Nanobody design against a Fis family regulatory protein from Desulfacinum hydrothermale

Target sequence: MVSGALWRDKRVVEKFTVRYVRDVLERTEGNVSRAAEMSGLTRAALQKIMRRYGIRSEDYRALSSHSRA

Starting nanobody: QVQLQESGGGLVQAGGSLKLSCTASGLISSIIAMGWFRQIARKKREFVASIVNILDETNYLDSVKGRFIISRDDAKNTLYLQMNSLKPEDTAVYYCAALALGPGSPPIGGDGYWGQGTQVTVSS

Structure prediction before any mutation:
């Protein structure tokens, strides 16, 4: 590595970041504020990641709110 | 699978400066964000500053903006916090944190890794 690229391998960082954000949204039933708290990310940072990768909080809410059935 | 080791804490007079370091080792390719938190006695840990890798953006607690500078040296896998114009209210244990996925995904309850902390004491 010439430039310390381990933290800068964009493909690897992208893969883990998208995976993690989807996971934390699933665990918080699409509640972005709770997902930010759980992850330790600022809400603004989390929302920026979501916009960049087309991750929508609404995709994680419907079935969990219905789960009493 | 990520180990974090902080250094650079100590005793300093108000108005002084310190630079904290945090060296990451282990499965560091899975780190998606790093940051600093602090714990003032008998309070919950408080966010101080972060770098989110994919955004390449820094974020700061409002009360430290303009005084603290987070940075990293990718070749050394080291995160820094330059703390300037220190005030007695900055006295705390400072923790390095990394948000990373461990082996086996998704990790249950393991959203992040923490160092052991380094004491910063700012005297009046």
């Amino acid at each position: 590595m010439v430039s310390g690229a381990l933290w800068r391998d964009k493909r690897v960082v992208e893969k883990f970041t998208v995976r993690y954000v989807r996971d934390v949204l699933e665990r918080t039933e699409g509640n972005v504020s709770r997902a930010a708290e759980m992850s330790g990310l600022t809400r603004a940072a989390l929302q920026k990641i979501m916009r960049r990768y087309g991750i929508r909080s609404e995709d994680y809410r419907a079935l969990s709110s219905h789960s009493r059935a | 699978q990520v180990q974090l080791q902080e250094s650079g804490g100590g005793l300093v007079q108000a108005g002084g400066s310190l630079k904290l370091s945090c060296t990451a080792s282990g499965l560091i390719s899975s780190i998606i964000a790093m940051g600093w938190f602090r714990q003032i006695a008998r309070k919950k840990r408080e966010f101080v500053a972060s770098i989110v890798n994919i955004l390449d953006e820094t974020n700061y607690l409002d009360s430290v903006k303009g005084r603290f500078i987070i940075s990293r040296d990718d070749a050394k896998n080291t995160l820094y916090l330059q703390m300037n114009s220190l005030k007695p209210e900055d006295t705390a244990v400072y923790y390095c944190a990394a948000l990373a996925l461990g082996p086996g995904s998704p990790p249950i309850g393991g959203d992040g890794y923490w160092g052991q902390g380094t004491q910063v004491t700012v005297s009046s």

The site spans a target loop around Trp7, a helical face running from Val13 through Phe16 to Arg27, and a stretch from Met38 to Tyr53 that includes Lys48. Numbering is sequential along each chain, not by an antibody scheme.

All structures and outcomes here are predictions, and none has been checked by experiment. Each candidate makes substitutions in the parent, the best binder so far, and they are kept only if it improves on that parent.

1. Ser30→Trp with Ile32→Phe is computed to be unfavorable. In the parent, both CDR1 residues rest on target Phe16, and Ile32 also meets Thr17 and Tyr20. The candidate cannot be placed reliably, perhaps because the added rings crowd this helix.

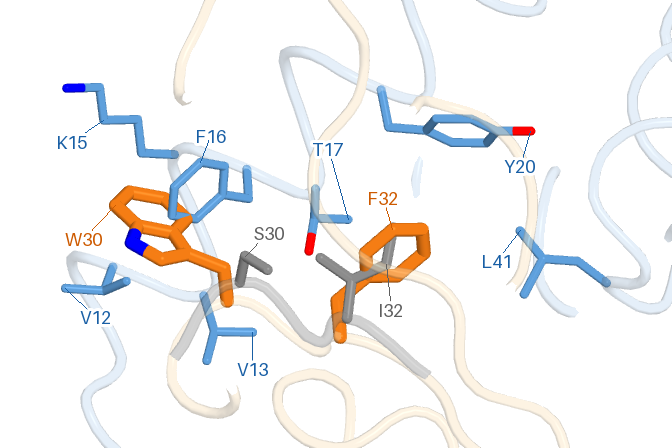
Ser30→Trp and Ile32→Phe overlaid on the parent's pose near target Phe16, Thr17 and Tyr20, with old side chains gray, new ones orange and target residues blue. Dashes in these pictures mark polar contacts in a single prediction; the description keeps to bonds found in a majority of the models.

2. Ile28→Leu with Val52→Lys also computes as unfavorable. Ile28 lies against target Leu6 and Trp7, while Val52 in CDR2 grazes Leu41, Ala45 and Ile49. No dependable binding mode emerges; a charge may be costly beside that nonpolar patch.

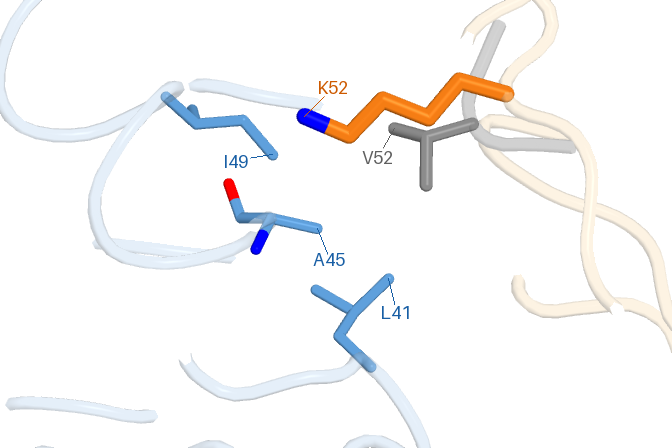
Val52→Lys overlaid on the parent's pose near target Leu41, Ala45 and Ile49.

3. For Asn53→Trp, Ile54→Trp and Pro106→Asn, the computed effect is unfavorable. The parent's Asn53 and Ile54 share target Val13, and Ile54 extends to Glu14, Thr17 and Tyr53; Pro106 has no lasting partner. The docking becomes uncertain, plausibly because adjacent tryptophans are too large here.

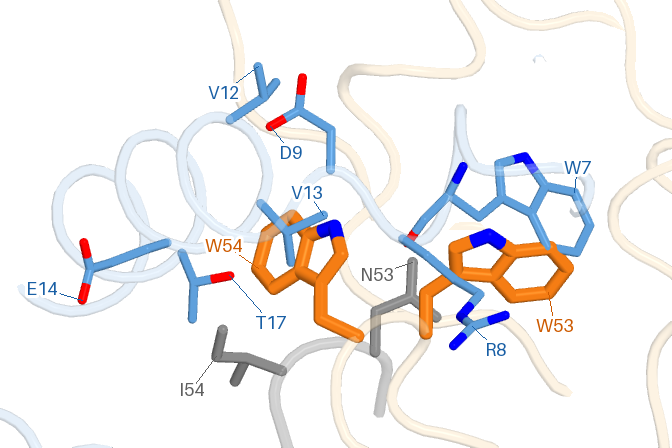
Asn53→Trp and Ile54→Trp overlaid on the parent's pose near target Trp7, Val13, Glu14 and Thr17.

4. Glu57→Met with Asn59→Leu is computed to be unfavorable. Methionine cannot reproduce Glu57's salt bridge to target Lys48, and Asn59 only skims Thr42 and Ala45. The lost charge pair may matter, though the candidate's placement is too unsure to tell.

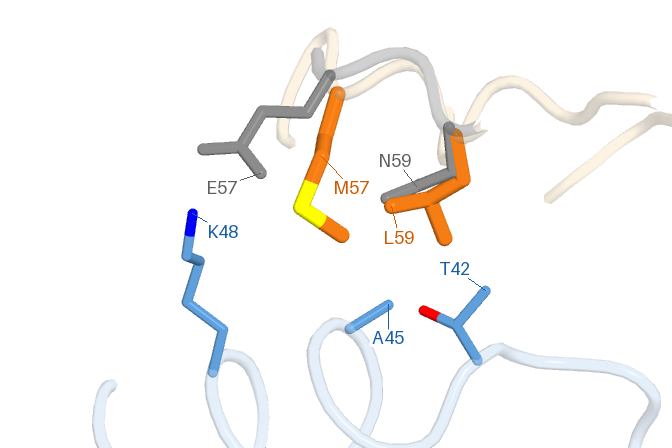
Glu57→Met and Asn59→Leu overlaid on the parent's pose near target Thr42, Ala45 and Lys48.

5. Ile31→Pro, Leu101→Pro and Ser105→Tyr are together computed to be favorable, giving a new parent. Pro31 sits more closely on target Trp7 than isoleucine does. In CDR3, Pro101 keeps Phe16 but gives up Arg19 and Tyr20, and Tyr105 reaches Phe16 from a previously unengaged position. Added ring contact or stiffer loops could explain the gain.

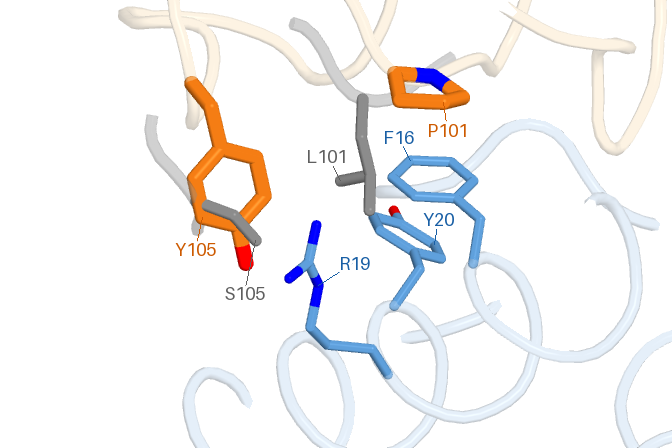
Leu101→Pro and Ser105→Tyr near target Phe16, Arg19 and Tyr20.

6. Ser29→Phe with Glu57→Asp comes out strongly unfavorable in the computation. Ser29 has no regular target partner, while Glu57 pairs with target Lys48. Aspartate offers the same charge with less reach, but without a trustworthy complex neither substitution can be singled out.

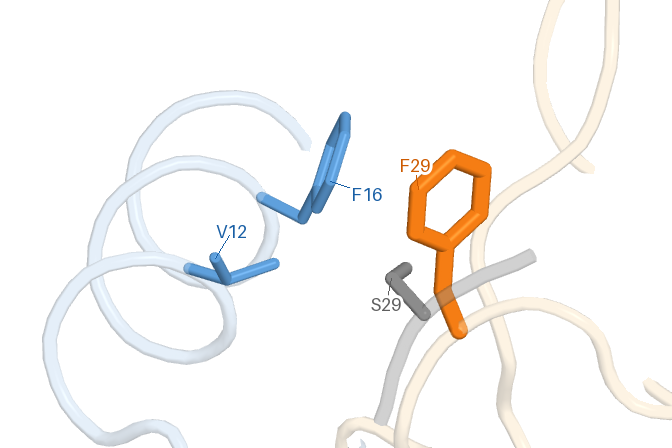
Ser29→Phe near target Val12 and Phe16.

7. Asn53→Val with Glu57→Asp is computed to be unfavorable. Val53 retains target Val13 but loses Trp7. Asp57 still forms the salt bridge to Lys48, without glutamate's packing against it. Either loss could contribute.

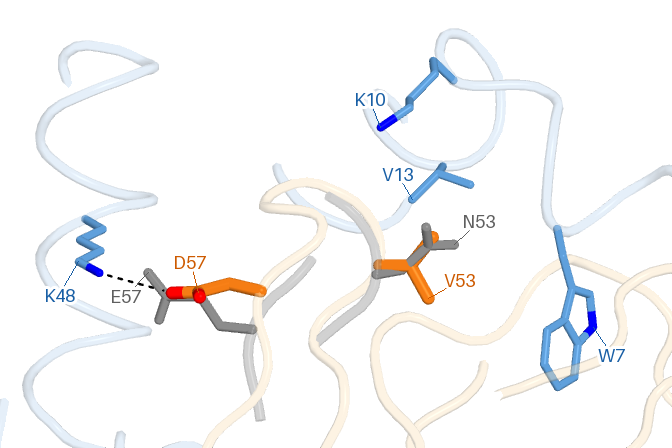
Asn53→Val and Glu57→Asp near target Trp7, Val13 and Lys48.

8. The computed effect of Ser29→Phe, Pro31→Ile and Asp111→Tyr is favorable, and this candidate becomes the parent. Phe29 now covers target Val12 and Phe16, and the restored Ile31 stays on Trp7. Tyr111 gives up aspartate's hydrogen bond to Tyr20 and salt bridge to Arg27. The binder shifts, bringing its Ala24 and Ile28 onto the Trp7 loop and taking its Phe47 off target Thr42. New nonpolar contact may outweigh the polar losses.

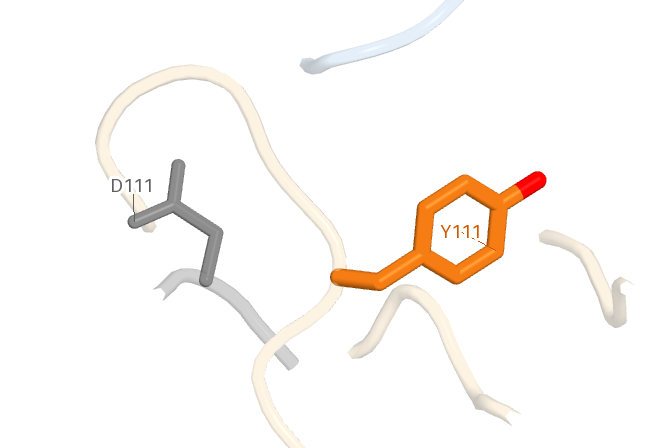
Asp111→Tyr with the old binder overlaid on the new pose and no target residue near enough to draw.

9. Phe29→Asn with Ile54→Tyr is computed to be highly unfavorable. Asn29 hardly reaches the target Val12 and Phe16 that phenylalanine covers. Tyr54 keeps Val13, Thr17 and Tyr53 but loses Glu14, Ile49 and a backbone hydrogen bond to Arg52. Both positions appear to fit less well.

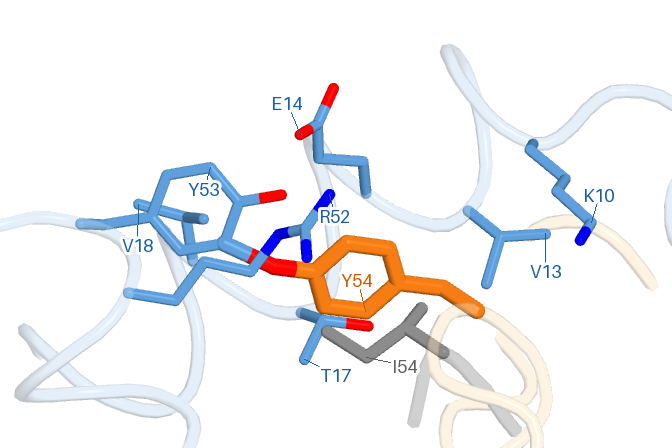
Ile54→Tyr near target Val13, Glu14, Thr17, Arg52 and Tyr53.

10. Ile54→Leu with Leu55→Phe gives an unfavorable computed result. Leu54 loses target Ile49, and its backbone hydrogen bond moves from Arg52 to Lys10. Phe55 meets the same Lys48, Ile49 and Arg52 as leucine, while binder Glu57 stops packing against Lys48. The new shapes may unsettle CDR2.

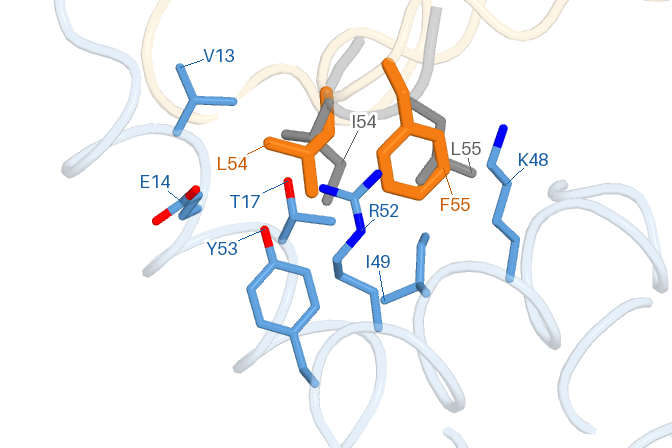
Ile54→Leu and Leu55→Phe near target Val13, Thr17, Lys48, Ile49 and Arg52.

11. On its own, Asn53→Val is computed to be favorable and is carried forward. Asparagine only brushes target Trp7 and Val13 in this parent, whereas valine settles against Val13. A nonpolar side chain seems to suit these neighbors, even though binder Ala24 and Ile28 lose Trp7. Candidate 7 includes the same substitution, but with Asp57 and another parent.

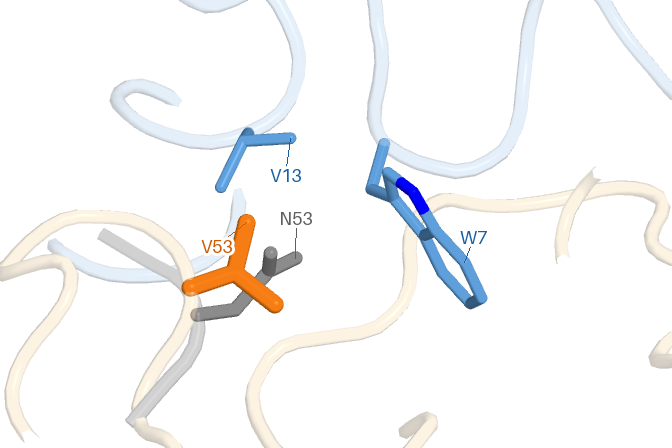
Asn53→Val near target Trp7 and Val13.

12. Ala33→Val with Ile54→Val computes as favorable, and both are kept. Position 33 remains at the fringe of target Leu41. The smaller Val54 keeps Val13, Glu14, Thr17, Ile49 and Tyr53, though not the hydrogen bond to Arg52. Binder Asn77 gains a hydrogen bond to the backbone of target Trp7, and Pro101 regains Phe16, so the benefit may lie in how the whole binder seats.

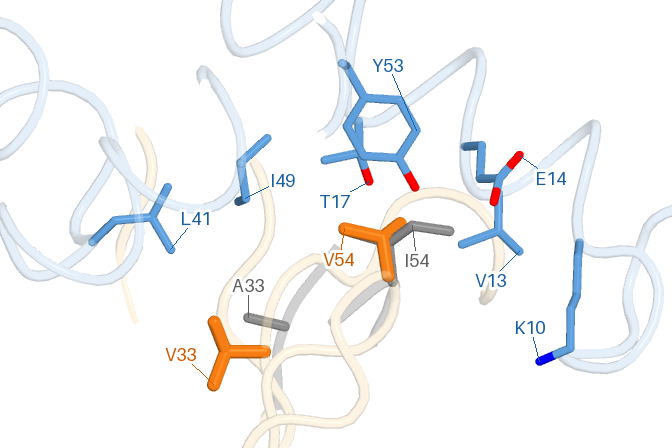
Ala33→Val and Ile54→Val near target Val13, Thr17, Leu41, Ile49 and Tyr53.

13. Ser30→Arg with Glu57→Asp is computed to be favorable and supplies the next parent. Arg30 lies on target Phe16, as serine does, but offers the ring a longer side chain. Asp57 keeps both packing and salt bridge with Lys48. Binder Val53 gains target Trp7, while Val54 loses Ile49. Given candidates 6 and 7, aspartate's value probably depends on the surrounding sequence.

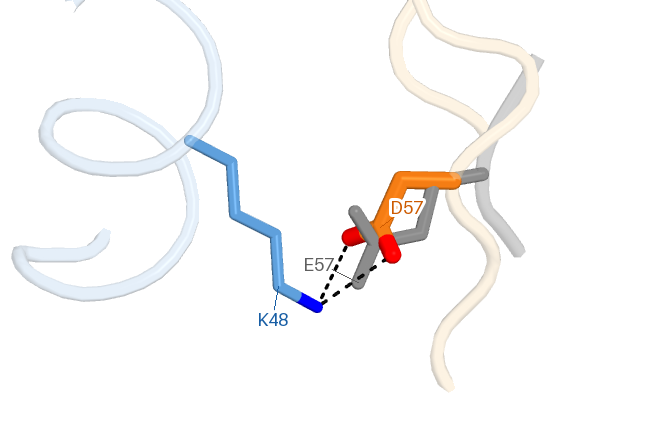
Glu57→Asp beside target Lys48.

14. The single substitution Arg30→Asn has an unfavorable computed effect. Asparagine scarcely meets target Phe16, and binder Pro101 and Ile108 lose Phe16 and Met38, respectively. Arginine's reach over the ring appears to help hold the interface together.

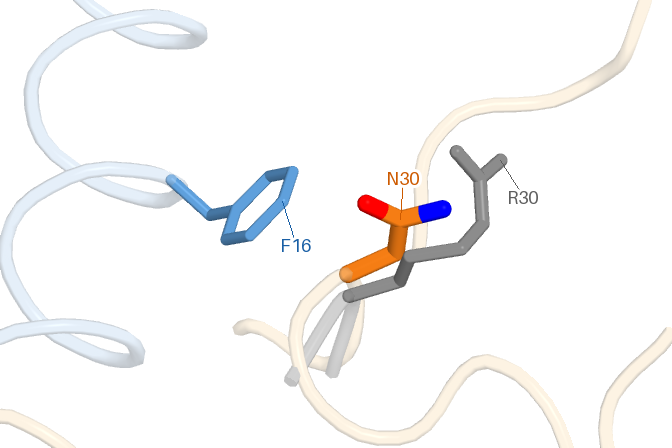
Arg30→Asn beside target Phe16.

15. Gly26→Glu, Ile28→Met and Gly110→Ala are jointly computed to be unfavorable. Ile28 fits against target Ala5, Leu6 and Trp7, whereas Met28 makes only glancing contact with Trp7. Neither Glu26 nor Ala110 engages the target. A looser hold on the Trp7 loop is a plausible cause.

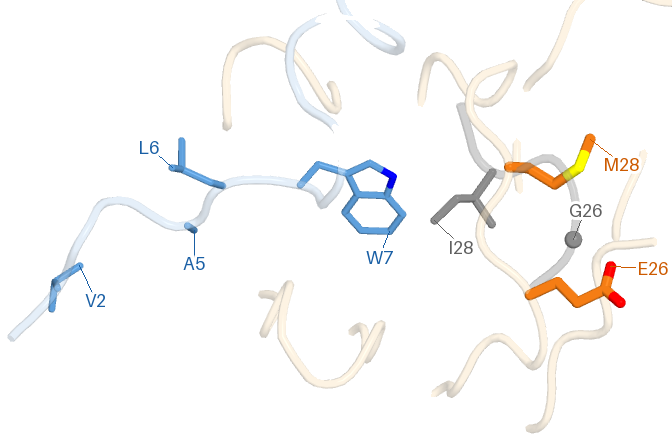
Ile28→Met and Gly26→Glu near target Ala5, Leu6 and Trp7.

16. For Ile28→Leu, Val54→Met and Pro107→Tyr, the computed outcome is very unfavorable. Leu28 retains only target Leu6, and Met54 trades Val13 for Ile49. Tyr107 touches Met38 but loses proline's packing and backbone hydrogen bond with Tyr20. All three CDRs give up contacts, so the cost may be shared.

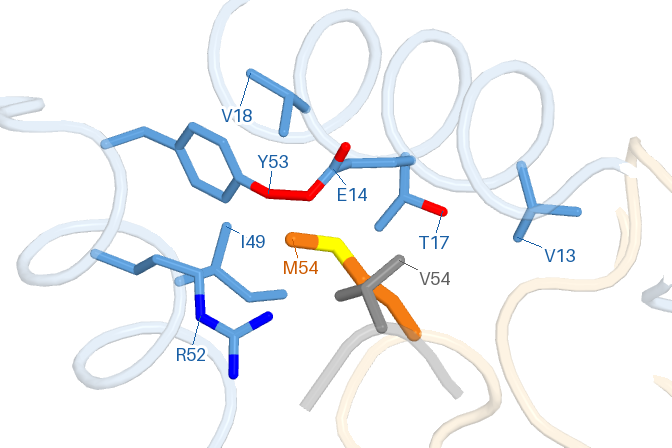
Val54→Met near target Val13, Thr17, Ile49 and Tyr53.

17. Arg30→Glu, Val53→Ile and Leu55→Ile are computed to be about neutral, and the parent stays. Each keeps its target partners: Phe16 for Glu30, Trp7 for Ile53, and Lys48, Ile49 and Arg52 for Ile55. Unless opposing effects cancel, position 30 does not require a positive charge.

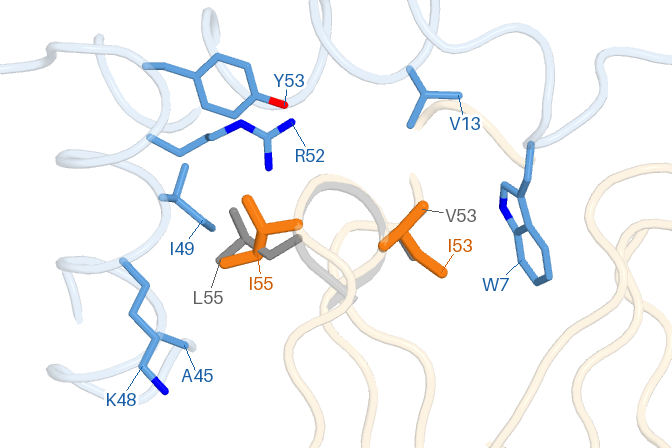
Val53→Ile and Leu55→Ile near target Trp7, Lys48, Ile49 and Arg52.

18. Phe29→Trp, Arg30→Phe and Pro107→Trp compute as sharply unfavorable. Trp29 exchanges target Phe16 for Ala5, while Phe30 remains on Phe16. Trp107 spreads across Tyr20, Asp23, Val24, Arg27 and Met38 but lacks the backbone hydrogen bond to Tyr20. Binder Tyr105, Pro106 and Ile108 lose packing, suggesting that the large ring displaces its neighbors.

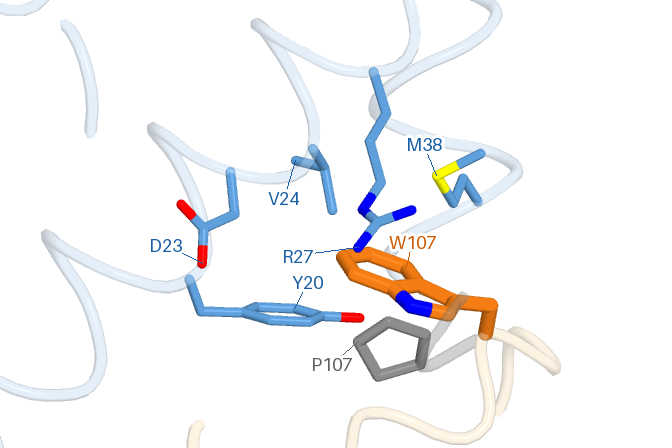
Pro107→Trp near target Tyr20, Asp23, Arg27 and Met38.

19. Arg30→Tyr with Val54→Arg is computed to be strongly unfavorable. The parent's residues rest on target Phe16 and among Val13, Glu14, Thr17 and Tyr53, respectively. The candidate has no clear docked arrangement; a long, charged side chain may fit poorly where valine sits.

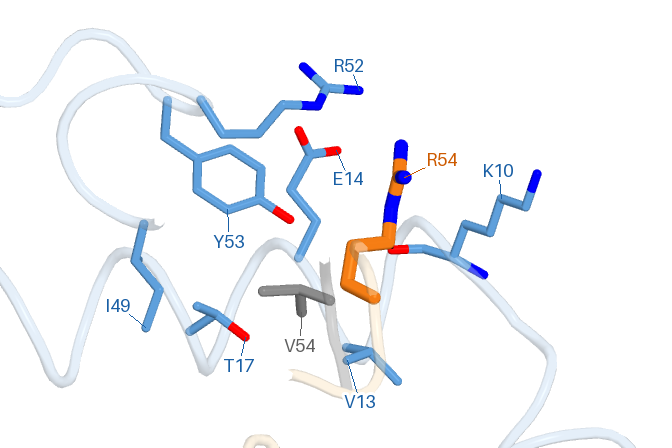
Val54→Arg near target Val13, Glu14, Thr17 and Tyr53.

Candidate 13 is the best design overall, computed to be far more favorable than the start, with a confidently predicted interface.

Final nanobody: QVQLQESGGGLVQAGGSLKLSCTASGLIFRIIVMGWFRQIARKKREFVASIVVVLDDTNYLDSVKGRFIISRDDAKNTLYLQMNSLKPEDTAVYYCAALAPGPGYPPIGGYGYWGQGTQVTVSS

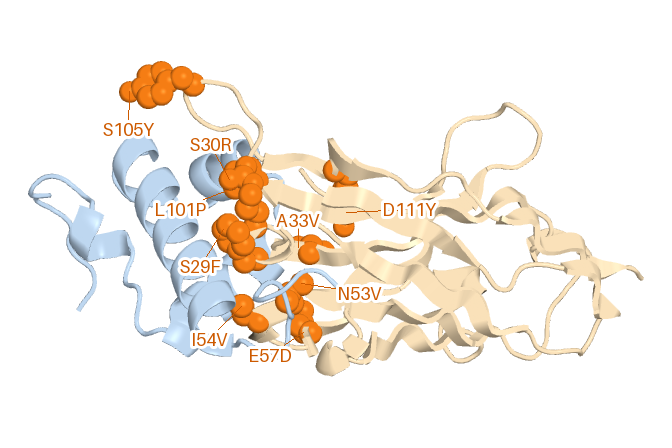
The final complex, with the target pale blue, the binder pale orange and side chains that differ from the start as orange spheres.

The predictions favor a largely nonpolar fit with a few polar anchors. In CDR1, they prefer Ile28 on the target's Ala5–Trp7 loop, Phe29 over Val12 and Phe16, and a long, flexible residue at 30 against Phe16. Framework Asn77 hydrogen-bonds to the backbone of that target loop.

In CDR2, they favor valine or isoleucine at 53 beside target Trp7, a compact valine at 54 among Val13, Thr17 and Tyr53, leucine or isoleucine at 55 against Ile49, and an acid at 57 for Lys48. In the best design's CDR3, Pro101 covers target Phe16 and Tyr20, Tyr105 hydrogen-bonds to Arg27, and the backbone at Pro107 and Gly109 hydrogen-bonds to Tyr20.

The predictions argue against aromatics at binder positions 30, 54 and 107, against replacing Ile28 or Phe29, and against removing the acid at 57. Most of these preferences are inferred from combined substitutions; only the advantages of valine over asparagine at 53 and arginine over asparagine at 30 are isolated.